A helical minibinder for Osmosensory protein A

A protein surface that mixes hydrocarbon with charge makes competing demands on a partner. Nonpolar groups gain from being covered, whereas polar groups lose their water and need something in return. The site considered here, on Osmosensory protein A from Mycobacterium tuberculosis, posed this problem to an 89-residue minibinder. All structures and effects on binding described here were computed, and none was measured.

Target sequence: MTTTIPTSKSACSVTTRPGNAAVDYGGAQIRAYLHHLATVVTIRGEIDAANVEQISEHVRRFSLGTNPMVLDLSELSHFSGAGISLLCILDEDCRAAGVQWALVASPAVVEQLGGRCDQGEHESMFPMARSVHKALHDLADAIDRRRQLVLPLISRSA

Starting binder sequence: NIPEALIPIFEYLKEQEETDLRRQKRALKFLQKLKKEAGADKKLVGKSIKEYKRFIKEKKKIIKQIEKIIKELEKLKKKLEKLEKKENN

Here is the predicted structure of the unmutated complex.
């Protein structure tokens, strides 16, 4: 049995885990991938009142870590108003834990949030990005900006 | 000098907190509308409304604290600049 995990790849690389498992909750498949900048949680299928509690309980576990989270809902075929409560609960948990997160939404999700797809980012209730790639890029930029702000203090302290 | 290096850091933090406050206010407004609509889980939405009201209150306090820190750093920066001026004259 050979279990070699690839190390050090580009910022967009996917970390492979043994038993790469998706969890199914009444028509929704949830997968999580660890990238070096964030945990990416992807949900495919449908979110409605019948499964939202189970989905919420599962997704909230990722707010317990220290890594930022990207919640990728771009492949959802259906997202009811019950899903709004999931997003609010996740936001509440992330704030309590000091975990940053970003939402990648499908048109169905954007419609439920009452925002316009092209112009809603600065008017959004949550930190949003058009794609997982953009969300990860924004995280990298924020890290670099913080580093540049503190560099003068670190250099002078030596 | 140290106040000069710290001021941009606290200004960046203030900007981040103000952006987050705007998001919290939008979320509260949306939840209040959602609570009035048929089919909403009024208990769960009501709980989130309470949480966002608390978040907004706390965020406003944090922003005021950051503003106070910036004011004190600006005072210290000016004081150090005056001392440097006197040494050069």
């Amino acid at each position: 049995m050979t279990t070699t995990i690839p190390t050090s790849k580009s910022a967009c690389s996917v970390t492979t885990r043994p038993g790469n498992a998706a969890v199914d909750y009444g028509g929704a498949q949830i997968r999580a991938y660890l990238h070096h900048l964030a945990t990416v949680v992807t949900i495919r299928g449908e979110i409605d009142a019948a499964n939202v509690e189970q989905i919420s309980e599962h997704v909230r576990r990722f707010s317990l870590g220290t890594n930022p989270m990207v919640l990728d809902l771009s492949e959802l075929s259906h997202f009811s108003g019950a899903g709004i409560s999931l997003l609010c609960i996740l936001d509440e948990d992330c704030r309590a834990a000091g975990v940053q997160w970003a939402l990648v939404a499908s048109p169905a999700v954007v419609e439920q949030l009452g925002g316009r797809c092209d112009q809603g980012e600065h008017e959004s209730m949550f930190p949003m990005a058009r794609s997982v790639h953009k969300a990860l890029h924004d995280l990298a930029d924020a890290i670099d900006r913080r580093r540049q702000l503190v560099l003068p203090l670190i250099s002078r302290s030596a | 000098n140290i106040p000069e290096a710290l001021i941009p850091i606290f200004e960046y933090l203030k900007e981040q907190e103000e952006t987050d406050l705007r998001r919290q206010k939008r979320a509260l407004k949306f939840l209040q509308k959602l609570k009035k609509e048929a089919g909403a889980d009024k208990k769960l939405v009501g709980k989130s409304i309470k949480e966002y009201k608390r978040f907004i209150k706390e965020k406003k306090k944090i922003i005021k604290q950051i503003e106070k820190i910036i004011k004190e750093l600006e005072k210290l920066k000016k004081k150090l600049e005056k001392l440097e001026k006197k040494e050069n004259n």

In the starting model, the binder's first helix ran from target residues L149, V150 and L153, past R95, to the loop around M125. Its second helix lay along the target helix bearing S85, C88, I89, D91, E92 and R95. Each variant carried one swap in the binder and was compared with the reference, meaning the best design up to that point.

The swap Q24→W, in the first helix, was predicted to bind far worse than the start. The glutamine had rested against target R95, but with tryptophan the binder could not be placed reliably. A rigid indole may have been too large for the space, although so uncertain a model could not establish the cause.

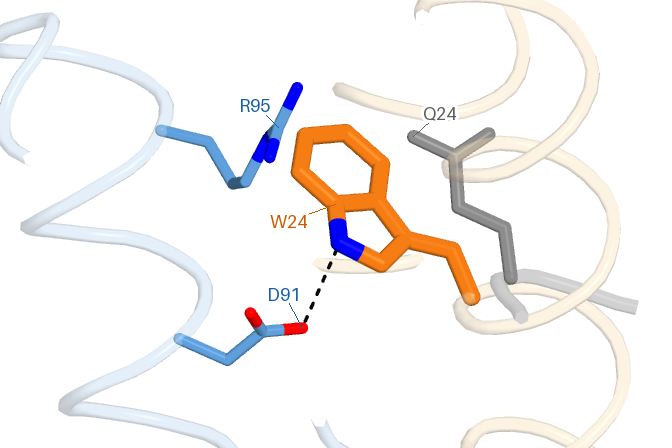
Q24→W beside target D91 and R95, with the old side chain in gray, the new one in orange and target residues in blue. Each close-up shows one of several predicted models, with close polar atoms joined by dashes; the text goes by what most predictions agree on, which may be fewer bonds.

With L31→D, farther along that helix, the modelled interaction became much weaker. Leucine had touched target C88, and the variant had no dependable binding geometry. A carboxylate is costly to strip of water, which probably made it a poor substitute for hydrocarbon beside a largely nonpolar cysteine.

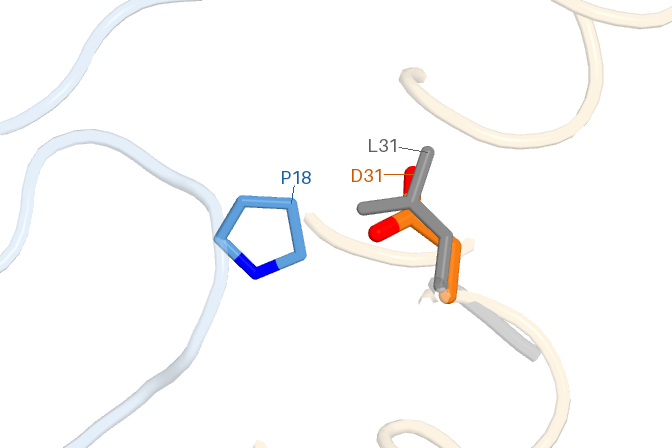
L31→D with target P18, the old binder laid onto the new pose.

A27→Y scored far below the reference. The alanine's methyl group had sat against target M125, and the position of the tyrosine-bearing binder was left uncertain. The likely explanation was that the first helix approached the target too closely here to admit a ring. The starting design remained the reference.

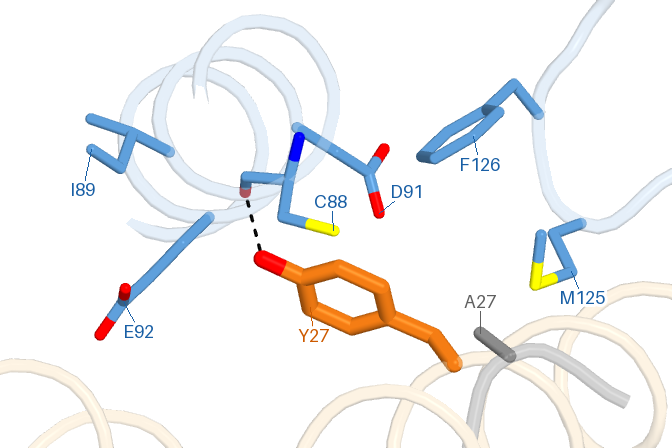
A27→Y among target C88, I89, D91, E92, M125 and F126.

The neighbouring swap R26→N was predicted to strengthen binding. Arginine had leaned on target E123, whereas asparagine lay against E123, S124 and M125 and hydrogen-bonded to the backbone of H122 and S124. Nearby, binder R22 reached target H122, and binder R23 formed a salt bridge with target E121. The more compact side chain seemed to let helix and loop fit together better. This variant became the reference.

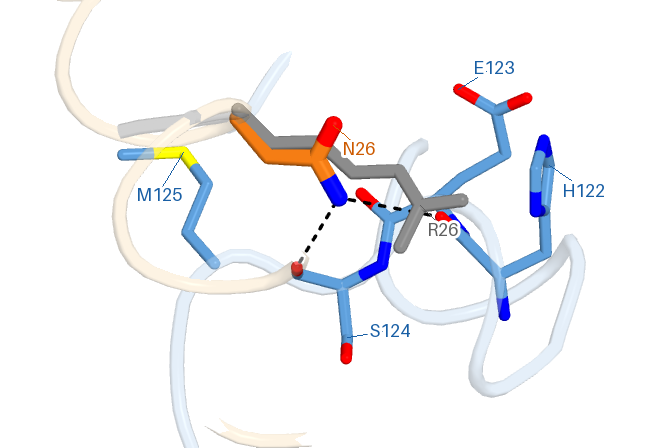
R26→N at the target loop of H122, E123, S124 and M125.

In the second helix, E51→M left predicted binding about the same and was not retained. Methionine lay against target E92, as glutamate had, and found no additional partner. Changes elsewhere were mixed: binder R22 gained a hydrogen bond to the backbone of target E121, while the losses included binder R23's salt bridge to that residue.

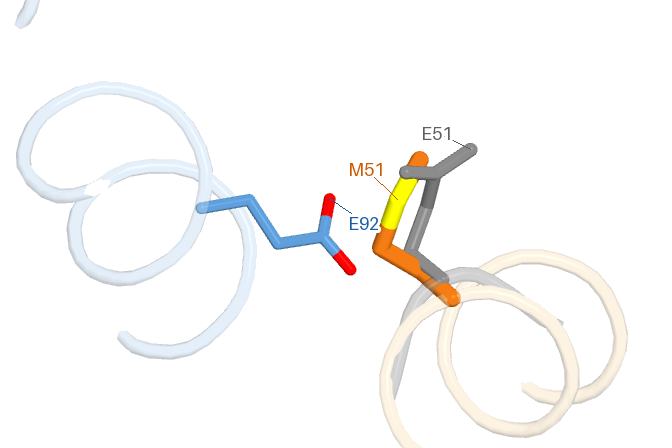
E51→M next to target E92.

The first-helix variant R22→T scored level with the reference, so arginine stayed. Threonine preserved the contact with target H122, suggesting that neither a long chain nor a positive charge was required there. The salt bridge from binder R23 to target E121 again disappeared without evident cost.

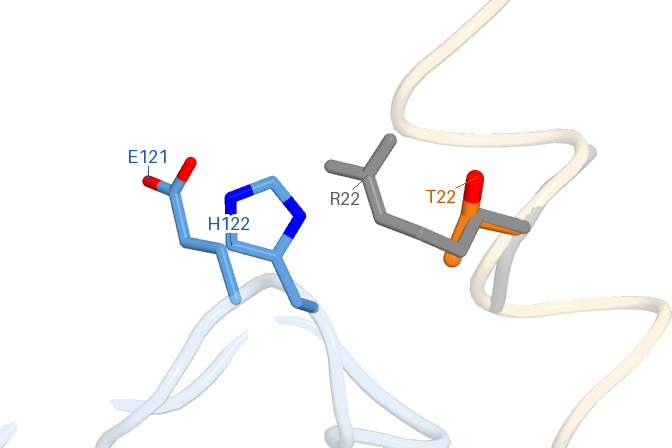
R22→T near target E121 and H122.

Near the start of the first helix, A5→Q was predicted to be probably harmful and was set aside. Alanine had touched target L153, while glutamine instead hydrogen-bonded to target R156. Among other shifts, binder L6 also lost L153 and binder Y12 lost target R146. A hydrogen bond in competition with water may not have repaid the lost packing.

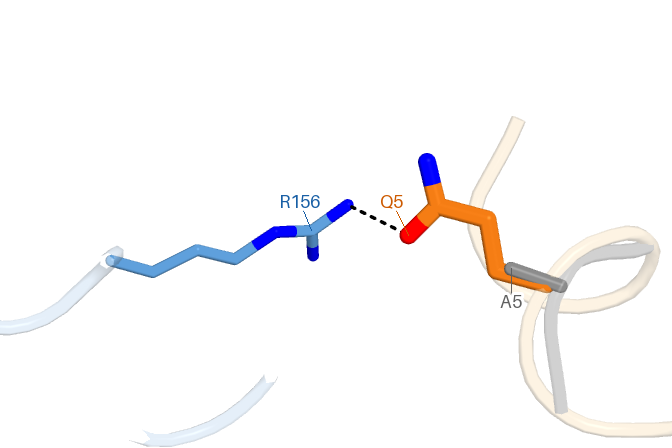
A5→Q with target R156, the old binder superimposed on the new pose.

One turn along, I9→V made no clear difference to the modelled interaction. Valine, shorter by one carbon, kept isoleucine's contact with target L149 but no longer reached V150. Several contacts elsewhere came and went, and this nonpolar patch appeared to tolerate slightly less coverage. The reference kept isoleucine.

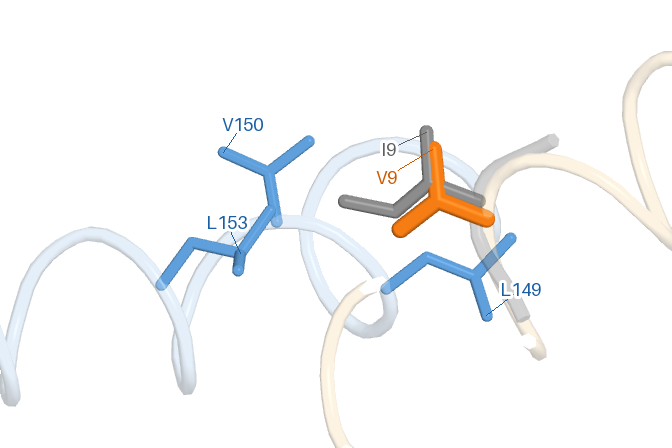
I9→V facing target L149, V150 and L153.

S48→F, in the second helix, scored above the reference. Serine had made a hydrogen bond to target E92. Phenylalanine gave that up and spread across target S85, C88 and I89, while binder L44 lost its contact with S85. Covering this largely nonpolar stretch of helix with a broad ring was plausibly worth more than the hydroxyl's bond. F48 was carried forward together with N26.

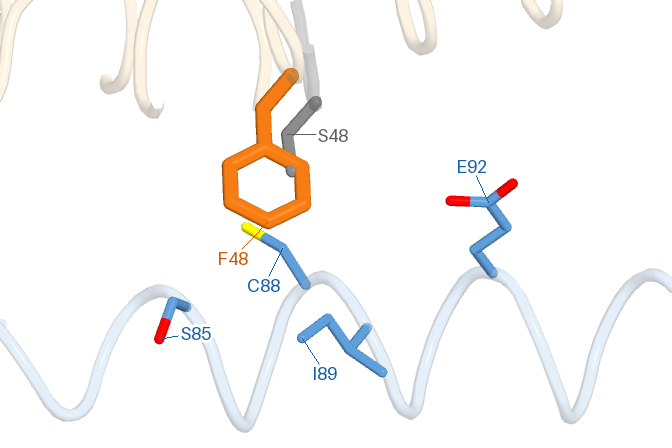
S48→F alongside target S85, C88, I89 and E92.

Back in the first helix, R23→F was predicted to be harmless but no improvement, and it was not adopted. Arginine had lain along target M125, F126 and P127 while pairing with E121. Phenylalanine lost the salt bridge, kept the packing and added target S124. What the loop seemed to need was a covering surface, which either side chain could supply.

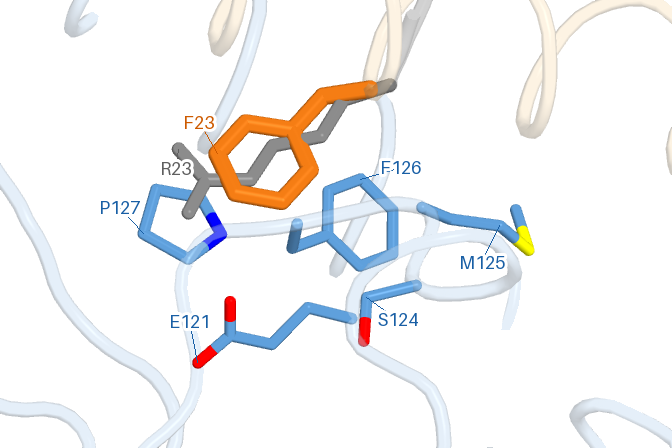
R23→F with target E121, S124, M125, F126 and P127.

E51→M, now made in the presence of F48, was predicted to bind better. In this reference, binder E51 sat close to the like charge of target E92. Methionine removed that opposition and touched both C88 and E92 on the target. Relief of repulsion was a reasonable explanation, since that unfavourable pairing had not been seen when the same swap was neutral. F48, about one helical turn away, may have altered the glutamate's surroundings. M51 joined N26 and F48 in the reference.

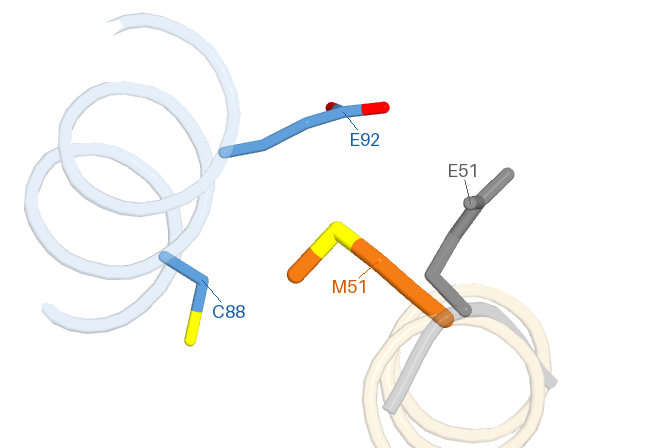
E51→M beside target C88 and E92.

At the binder's amino terminus, N1→S scored about the same as the new reference and was not kept. Neither asparagine nor serine held a lasting contact with the target, consistent with a loose chain end that contributed little.

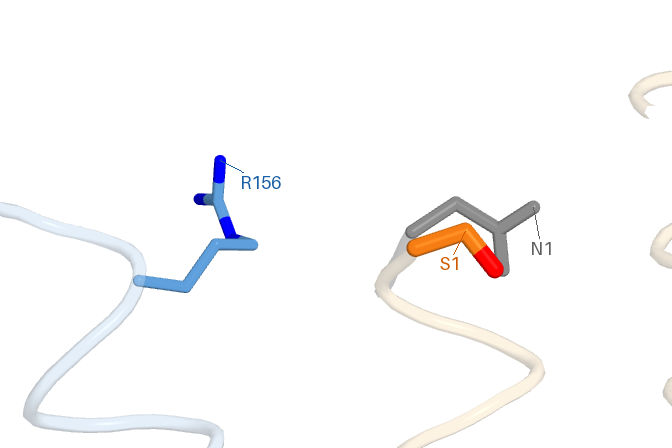
N1→S shown with target R156.

After M51→W, the modelled interaction was neither clearly stronger nor weaker. Tryptophan stayed against target E92 and touched I89 in place of C88, while binder F55 and K59 both lost their proximity to target R95. The position appeared to have room for a large ring without profiting from it, and methionine remained.

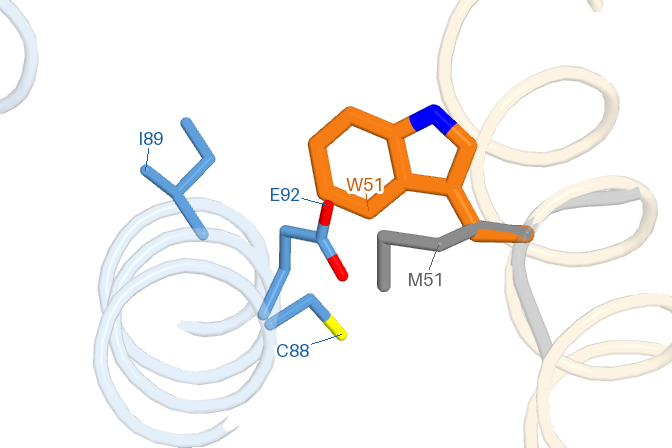
M51→W next to target I89 and E92.

The first-helix swap E17→Q was predicted to be neutral, leaving the reference unchanged. Neither the acid nor its amide engaged the target steadily. Some contacts shifted elsewhere, but removing a charge away from the interface had no apparent net effect.

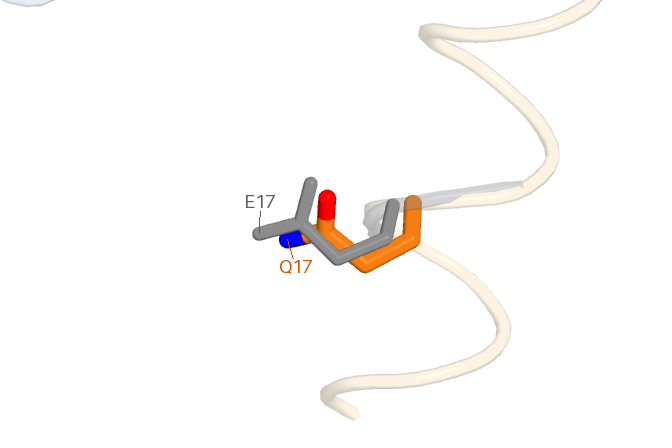
E17→Q, with no target residue near enough to be drawn.

K59→I, in the second helix, scored on a par with the reference and was not taken up. Lysine had placed its positive charge near target R95, which isoleucine only grazed. Removing a like-charge pair might have been expected to help, but a flexible, hydrated lysine may have cost little to begin with.

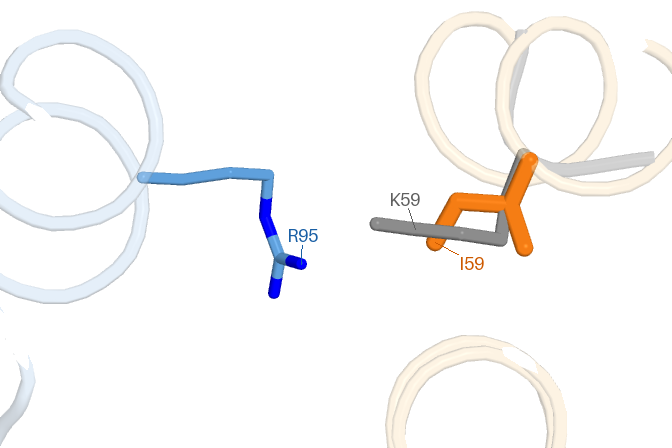
K59→I near target R95.

M51→K was predicted to bind about as well as the reference, which kept methionine. Lysine lost the contact with target C88 but lay against E92 and formed a salt bridge to it. With F48 present, methionine, tryptophan and lysine thus performed similarly despite their different chemistry. This pointed to removal of the glutamate's negative charge as the likeliest source of the earlier gain.

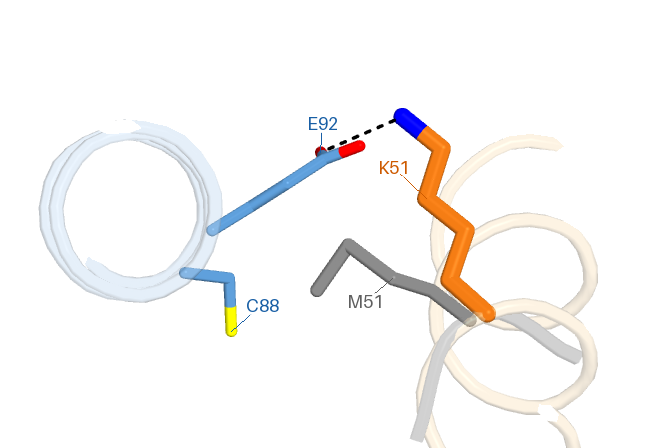
M51→K beside target C88 and E92.

With N26→H, predicted binding was essentially unchanged, and asparagine was retained. Histidine kept the contacts with target E123, S124 and M125 but made none of asparagine's hydrogen bonds to the loop backbone. Those bonds therefore seemed dispensable. The advantage over arginine more probably lay in the fit of a compact, largely uncharged side chain.

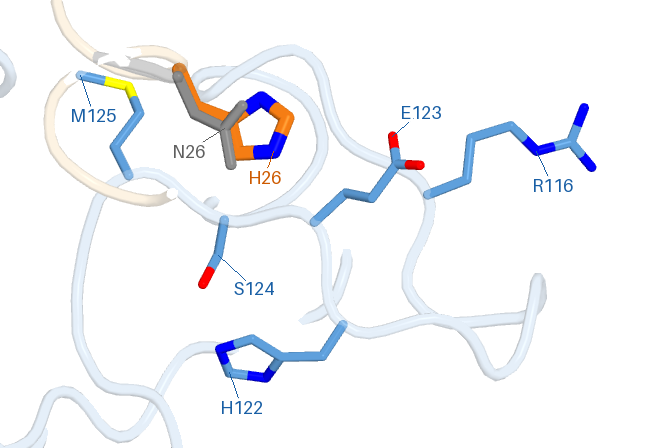
N26→H with target R116, H122, E123, S124 and M125.

The second-helix swap Y52→W was predicted to weaken binding and was not carried forward. Both rings touched target C88, but only tyrosine hydrogen-bonded to target D91. Binder L31 and M51 also lost their contacts with C88. The missing hydroxyl, disturbance of neighbours by the larger indole, or both could have accounted for the decline.

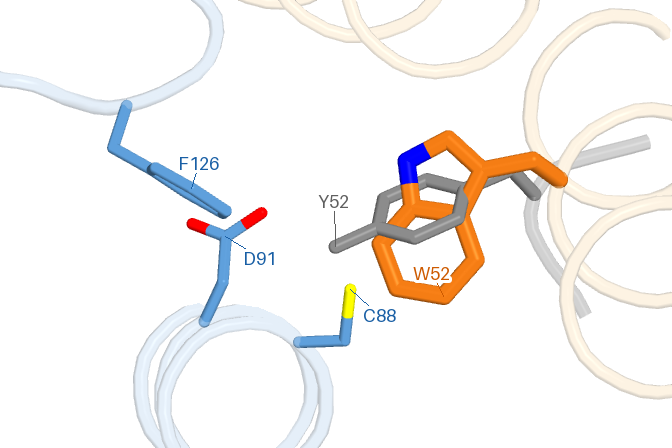
Y52→W among target C88, D91 and F126.

The best design overall was R26→N + S48→F + E51→M. It was predicted to bind far better than the start, and its interface was modelled with confidence.

Final binder sequence: NIPEALIPIFEYLKEQEETDLRRQKNALKFLQKLKKEAGADKKLVGKFIKMYKRFIKEKKKIIKQIEKIIKELEKLKKKLEKLEKKENN

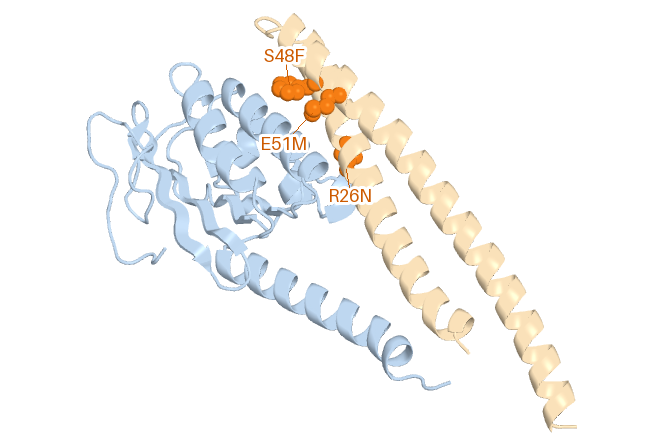
The whole final complex, with the target in pale blue, the binder in pale orange and the side chains from R26→N + S48→F + E51→M as orange spheres.

Taken together, the predictions favoured a binder that covered the target around C88 and M125 with well-fitted, mostly nonpolar side chains. Around C88, this meant binder L31, a broad hydrophobic residue such as phenylalanine at 48, and a tyrosine at 52 able to reach target D91. Alongside F48, binder position 51 accepted methionine, tryptophan or lysine next to target E92. Against the M125 loop, the models favoured a small residue at binder position 27 and a compact polar one, asparagine or histidine, at 26, with either arginine or phenylalanine lying across the loop from 23.

Binder A5, L6, I9 and Y12 extended the interface along the target helix from R145 to L153. Binder D20, Q24 and F55 surrounded target R95, and binder F30 covered target I84, Q112, L113 and M125. Of these, only positions 5, 9 and 24 were varied, so the roles of the others rested on modelled contacts alone.

The predictions argued against bulky rings at binder positions 24 and 27, an acid at 31, tryptophan at 52, glutamate at 51 once F48 was present, and probably glutamine at 5. They gave little reward for simply adding a hydrogen bond or salt bridge, and favoured side chains that matched the available space while keeping negative charge away from target E92.